# Refining a nanobody against a toluene tolerance protein

The target is the toluene tolerance protein from Oceanospirillaceae: MKRLLTSVALMLSLLLPTLPAQASWEAASGVVEKVTQDMVTLLEEGVDINNDASLNDAMARVEQRLDGLIDFDYIAQRVMGKFYRRANDAERAHFATVFKHTMVKTYTKALAGFEISRVEVAPQGPESPEPDKQVVTLNVYSGAGTRYSLVNYMLERDGQWQLVNVILDGINLRLTFTNQFADLAERNNGNIQQVITSWESQVDSRVTKTEGS

The starting nanobody, numbered sequentially like the target, is: QVQLVESGGGSVQAGGSLRLSCVASGDDLGNYAMGWFRQAPGKEREGVAALSIRSGRTYYADSVKGRFTVSLDNAKNTVYLQMNSLKPEDTALYYCAAIDGDFYYRPSESNVEYWGQGTQVTVSA

All structures here are predictions, and every change in binding is computed from them rather than measured.

## The binder's CDR3 and CDR1 loops

The first mutant, D100M/Y104F/Y105I, is predicted to bind worse than the starting design. It strips a charge and two hydroxyl groups from CDR3, but neither sequence can be placed reliably on the target, so contacts cannot explain the decline.

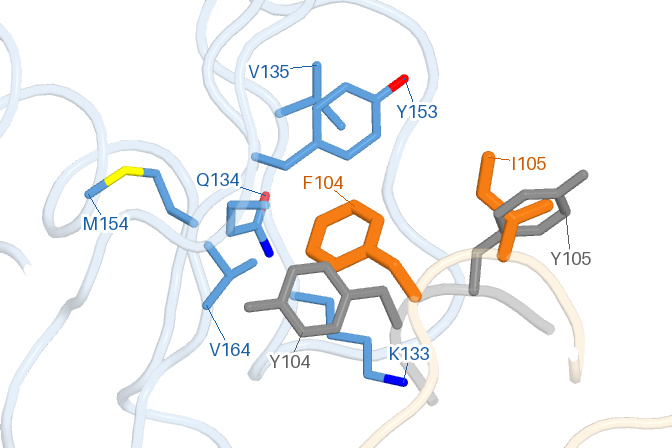
Y104F/Y105I is shown near target Lys133, Val135 and Tyr153, with the old binder laid onto the new pose, old side chains gray, new ones orange and target residues blue. These views use one predicted model apiece and draw its polar contacts as dashes; a bond that most other predictions lack is treated as absent in the text.

As for S110R/N111D, the modelled binder ends up binding worse. Two neutral CDR3 residues become charged, and again there is no dependable geometry to interpret.

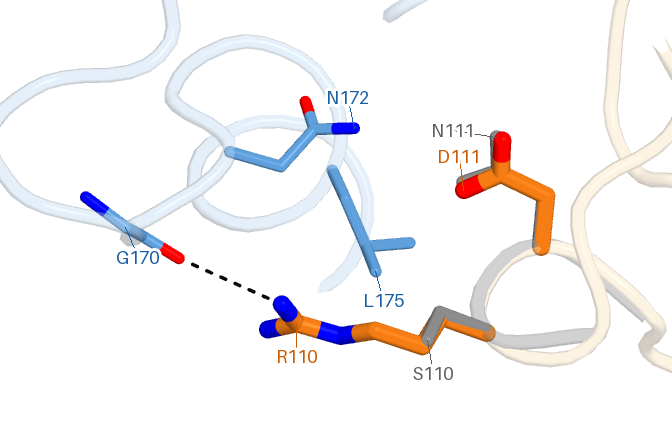
S110R/N111D is shown near target Gly170, Asn172 and Leu175, with the old binder overlaid on the new pose.

The predicted grip of Y105K/S110G/N111S on the target loosens. CDR3 trades a ring for a positive charge and trims two side chains, while its placement stays uncertain. The starting sequence remains the working design.

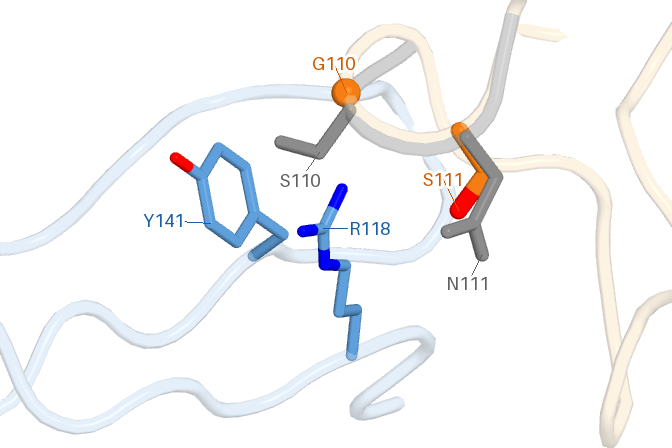
S110G/N111S is shown near target Arg118 and Tyr141, with the old binder overlaid on the new pose.

For N31L/M34I, the computed binding outlook is strongly positive. The nanobody now adopts a well-defined pose, with its CDR1 Leu31 against target Arg78. Binder Ile34 makes no lasting contact, although it might help shape the loop from within. Neither swap can be credited alone, and both enter the working design.

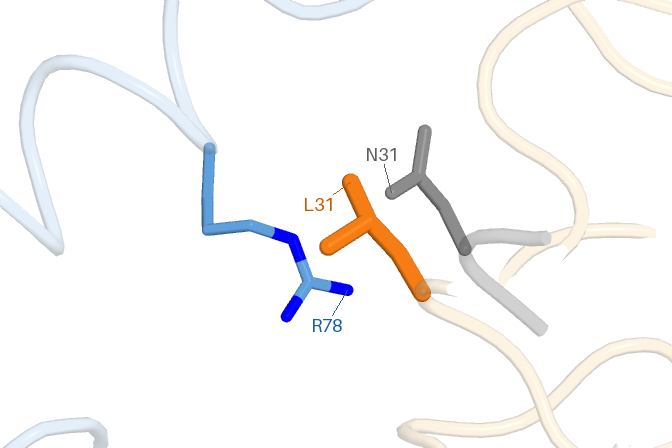
N31L is shown beside target Arg78.

## CDR3 on the target's strands and loops

Next to the working design, F103D/S110R is predicted to bind far worse. Binder Phe103 had rested on target Lys133, Val135, Tyr153, Leu155 and Val164, while binder Ser110 lay against target Gly170 and hydrogen-bonded through its backbone to Asn172. The mutant loses its reliable placement. A carboxylate probably suits the largely nonpolar strand surface poorly, and arginine may crowd the target's loop.

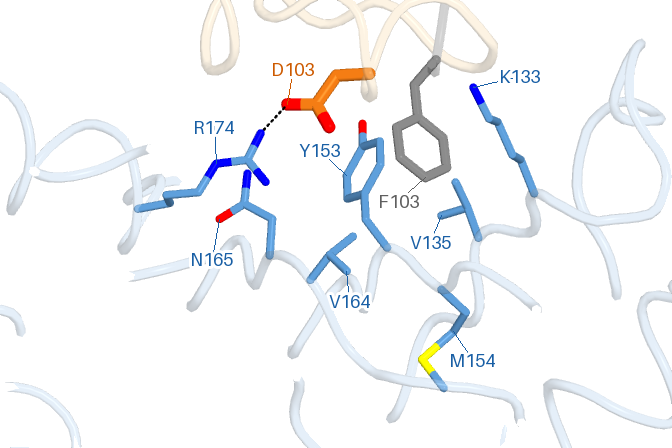
F103D is shown with target residues including Val135, Tyr153 and Val164.

When R106M/S110A is introduced, predicted binding declines sharply. Binder Arg106 had touched target Pro126 and Val135, whereas methionine finds no stable partner. Binder Ala110 keeps the backbone bond to target Asn172 but meets Ile167 instead of Gly170. The pose shifts, and binder Asp102 leaves target Lys133 and Leu155 for Tyr74 and Arg78. The cost may therefore reflect a wider rearrangement.

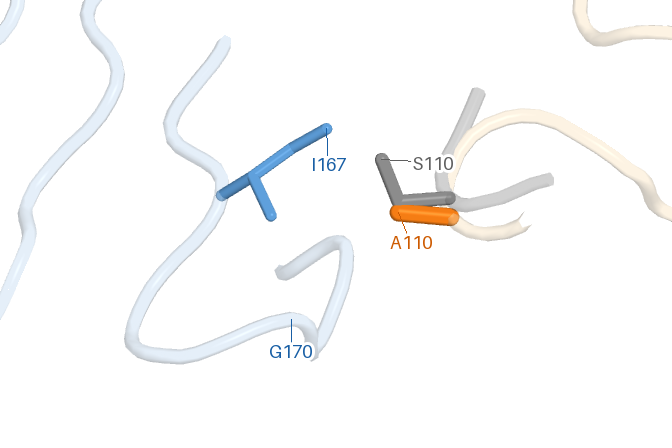
S110A is shown beside target Ile167 and Gly170.

With L31N/Y105W, the prediction is better binding. The binder's restored Asn31 only grazes target Arg78. At binder position 105, tryptophan gives up tyrosine's hydrogen bonds to target Ser128 and the Lys133 backbone, and lies against Ser128, Pro129 and Lys133. Its broader ring plausibly repays the lost bonds, and Leu31 appears dispensable, at least in its presence. Both swaps are kept.

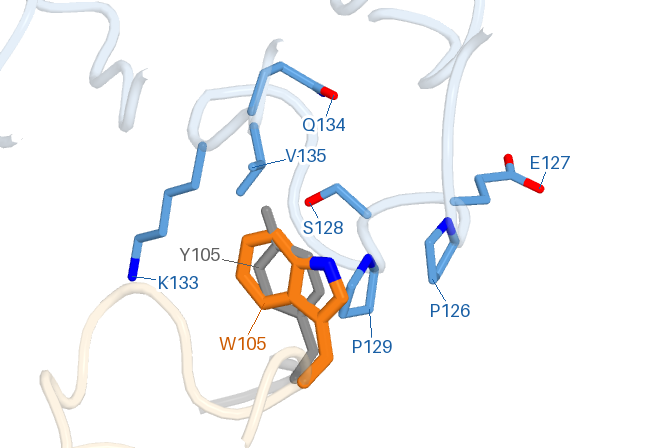
Y105W is shown with target residues including Ser128, Pro129 and Lys133.

## The target's helices and the neighboring strands

As for N31K/E113Y, the binder is expected to bind far worse. Its Glu113 had formed salt bridges with target Arg78 and Arg174. Tyrosine keeps the contact with target Leu175 but replaces those bridges with only a hydrogen bond to Arg174, and binder Lys31 holds no steady contact. Removing an acid and adding a base probably both work against this arginine-rich surface.

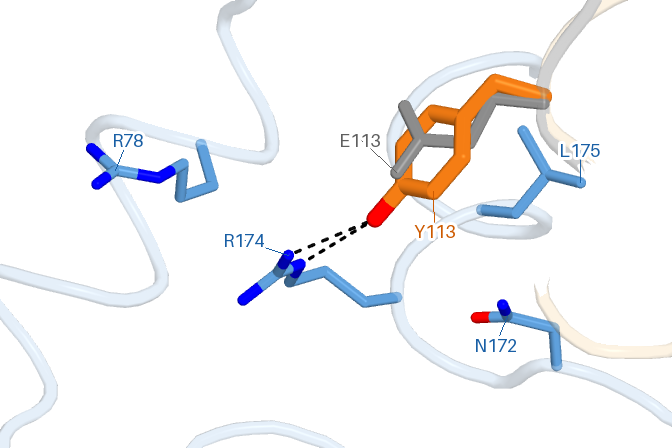
E113Y is shown with target Arg78, Asn172, Arg174 and Leu175.

The modelled grip of D102Y/R106Q/P107L tightens. Binder Tyr102 forfeits aspartate's salt bridge to target Lys133, yet still touches Lys133 and Leu155 and now reaches Tyr74. Binder Gln106 retains target Val135 and exchanges Pro126 for Tyr153, while binder position 107 has no regular partner before or after. Added contact with the target's aromatic rings may explain the gain, though no swap is isolated. All three join the working design.

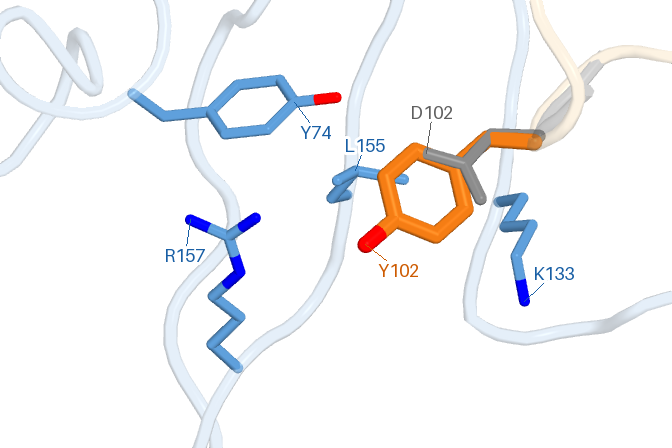
D102Y is shown with target Tyr74, Lys133, Leu155 and Arg157.

For Y102S/N111V, the predicted binding outlook is negative. Binder Ser102 touches only target Lys133, apparently too short to reach Tyr74 and Leu155. Binder Val111 meets target Tyr153 and Ile167 but cannot reproduce asparagine's hydrogen bond to Tyr153. The backbone bond from binder Ser110 to target Asn172 also disappears, so lost packing and lost hydrogen bonds could both contribute.

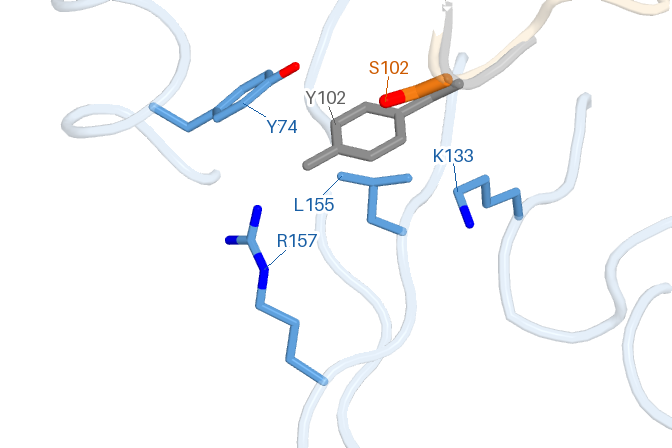
Y102S is shown with target Tyr74, Lys133, Leu155 and Arg157.

## The aromatic stretch of CDR3

Next to the working design, D28L/F103L/Y104L binds far worse in the prediction. Binder Asp28's salt bridge to target Arg85 is gone, and binder Leu103 meets only target Tyr153 and Asn165. Binder Tyr104 had covered target Pro129 and Glu130, hydrogen-bonding to the latter, whereas leucine merely brushes Lys133. The pose shifts too. Hydrophobicity alone seems a poor substitute for flat rings, although the lost charge may share the blame.

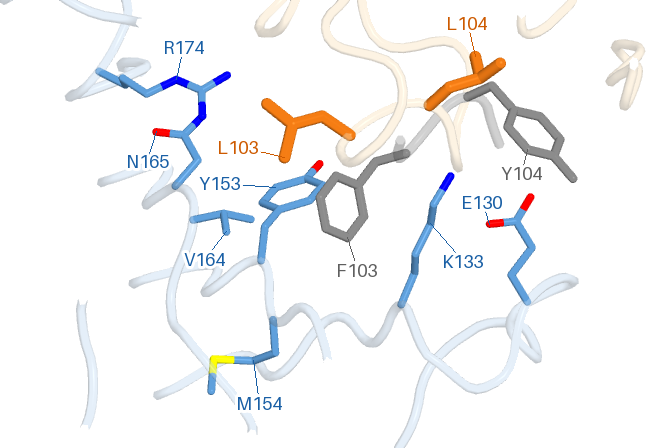
F103L/Y104L is shown with target residues including Glu130, Lys133, Tyr153 and Asn165.

When F103M/W105V is introduced, computed binding falls steeply. Like leucine, binder Met103 reaches just target Tyr153 and Asn165, abandoning most of phenylalanine's patch. Binder Val105 retains target Pro129 but loses Ser128 and Lys133. New contacts elsewhere, including a hydrogen bond from binder Ser55 to target Glu130, apparently cannot replace the two rings.

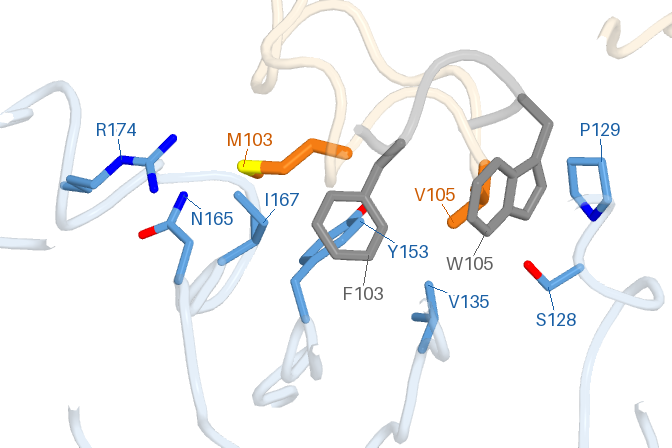
F103M/W105V is shown with target residues including Ser128, Pro129, Tyr153 and Asn165.

With R54L/Y104R/W105F, the prediction is much weaker binding. Binder Arg54, in CDR2, had no persistent contact, while Tyr104 and Trp105 engaged the target loop around Pro129. Disturbing those rings is a plausible cause, but the mutant's placement is too uncertain for contacts to settle the matter.

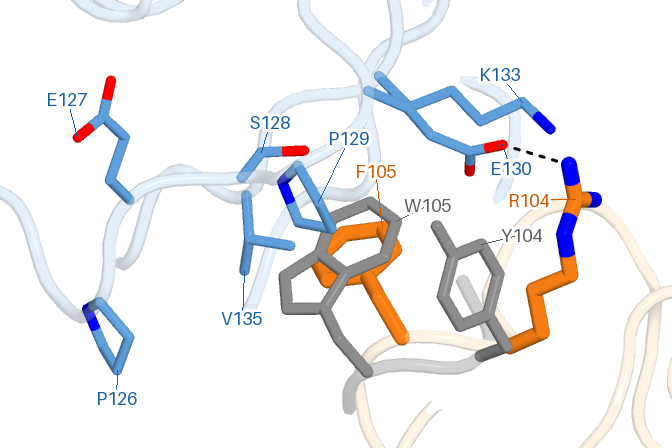
Y104R/W105F is shown with target residues including Ser128, Pro129, Glu130 and Lys133.

As for Y102D/W105F/N111D, the modelled binder ends up binding about as well as before. Its Asp102 hydrogen-bonds to target Tyr74 and forms salt bridges with Arg78 and Lys133. Binder Phe105 keeps tryptophan's partners and adds target Val135, and binder Asp111 hydrogen-bonds to target Asn172 as well as Tyr153. However, binder Glu113 loses its bridge to target Arg78, and binder Ser110 loses packing. Gains and losses seem to balance, and the working design is unchanged.

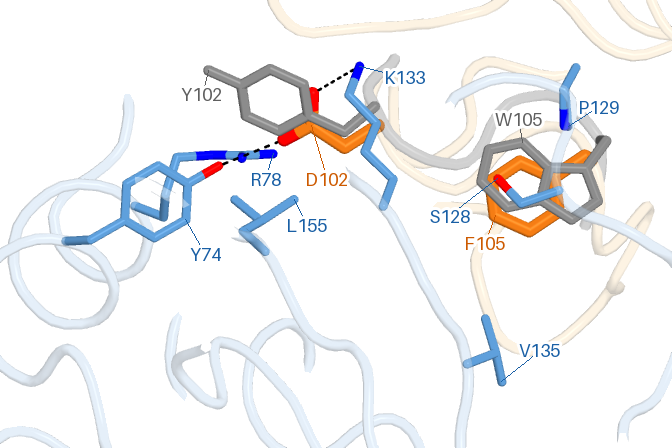
Y102D/W105F is shown with target residues including Tyr74, Arg78, Pro129 and Lys133.

The predicted grip of Y102R/Q106M loosens. Binder Met106 keeps glutamine's partners. Binder Arg102 hydrogen-bonds to target Tyr74 and still touches Lys133, but loses Leu155 and brings a positive charge close to Arg78. The salt bridge from binder Asp100 to target Arg174 is also lost. Repulsion is a reasonable explanation, and the swaps are not kept.

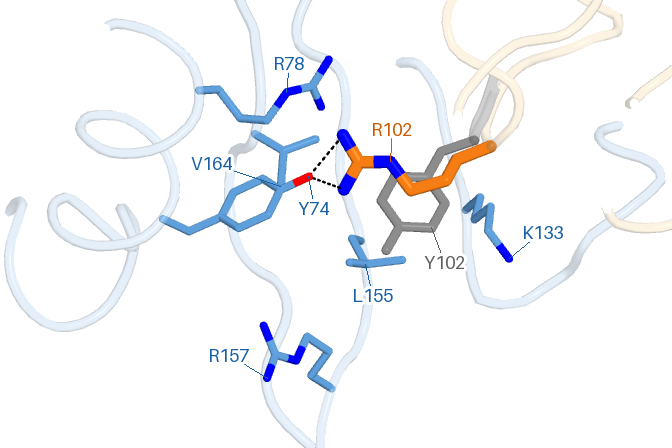
Y102R is shown with target residues including Tyr74, Arg78, Lys133 and Leu155.

## The whole interface

The best design carries M34I/D102Y/Y105W/R106Q/P107L and is predicted to bind far better than the start: QVQLVESGGGSVQAGGSLRLSCVASGDDLGNYAIGWFRQAPGKEREGVAALSIRSGRTYYADSVKGRFTVSLDNAKNTVYLQMNSLKPEDTALYYCAAIDGYFYWQLSESNVEYWGQGTQVTVSA

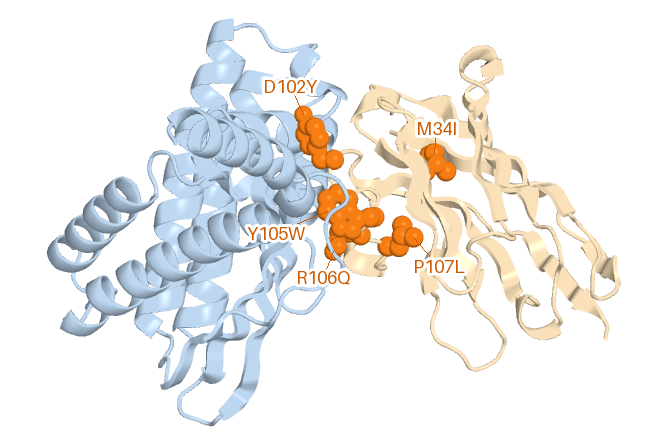
The final complex is shown with the target pale blue, the binder pale orange and side chains that differ from the start as orange spheres.

The predictions favor an aromatic CDR3, although every mutant combines swaps, so individual preferences remain inferences. Binder Phe103 covers the target's nonpolar strands, while binder Tyr104 and a ring at 105, tryptophan or perhaps phenylalanine, meet the target loop around Pro129. Binder position 102 suits tyrosine, with aspartate a possible alternative.

Around these rings, the predictions favor binder acids at 28, 100 and 113 facing the target's arginines, serine at 110 and a hydrogen-bonding side chain at 111. Binder Gln106 adds strand contact, and Ile34 may help indirectly. The changes to avoid are removing the rings at 103 to 105, stripping those acids, and placing positive charge near target Arg78.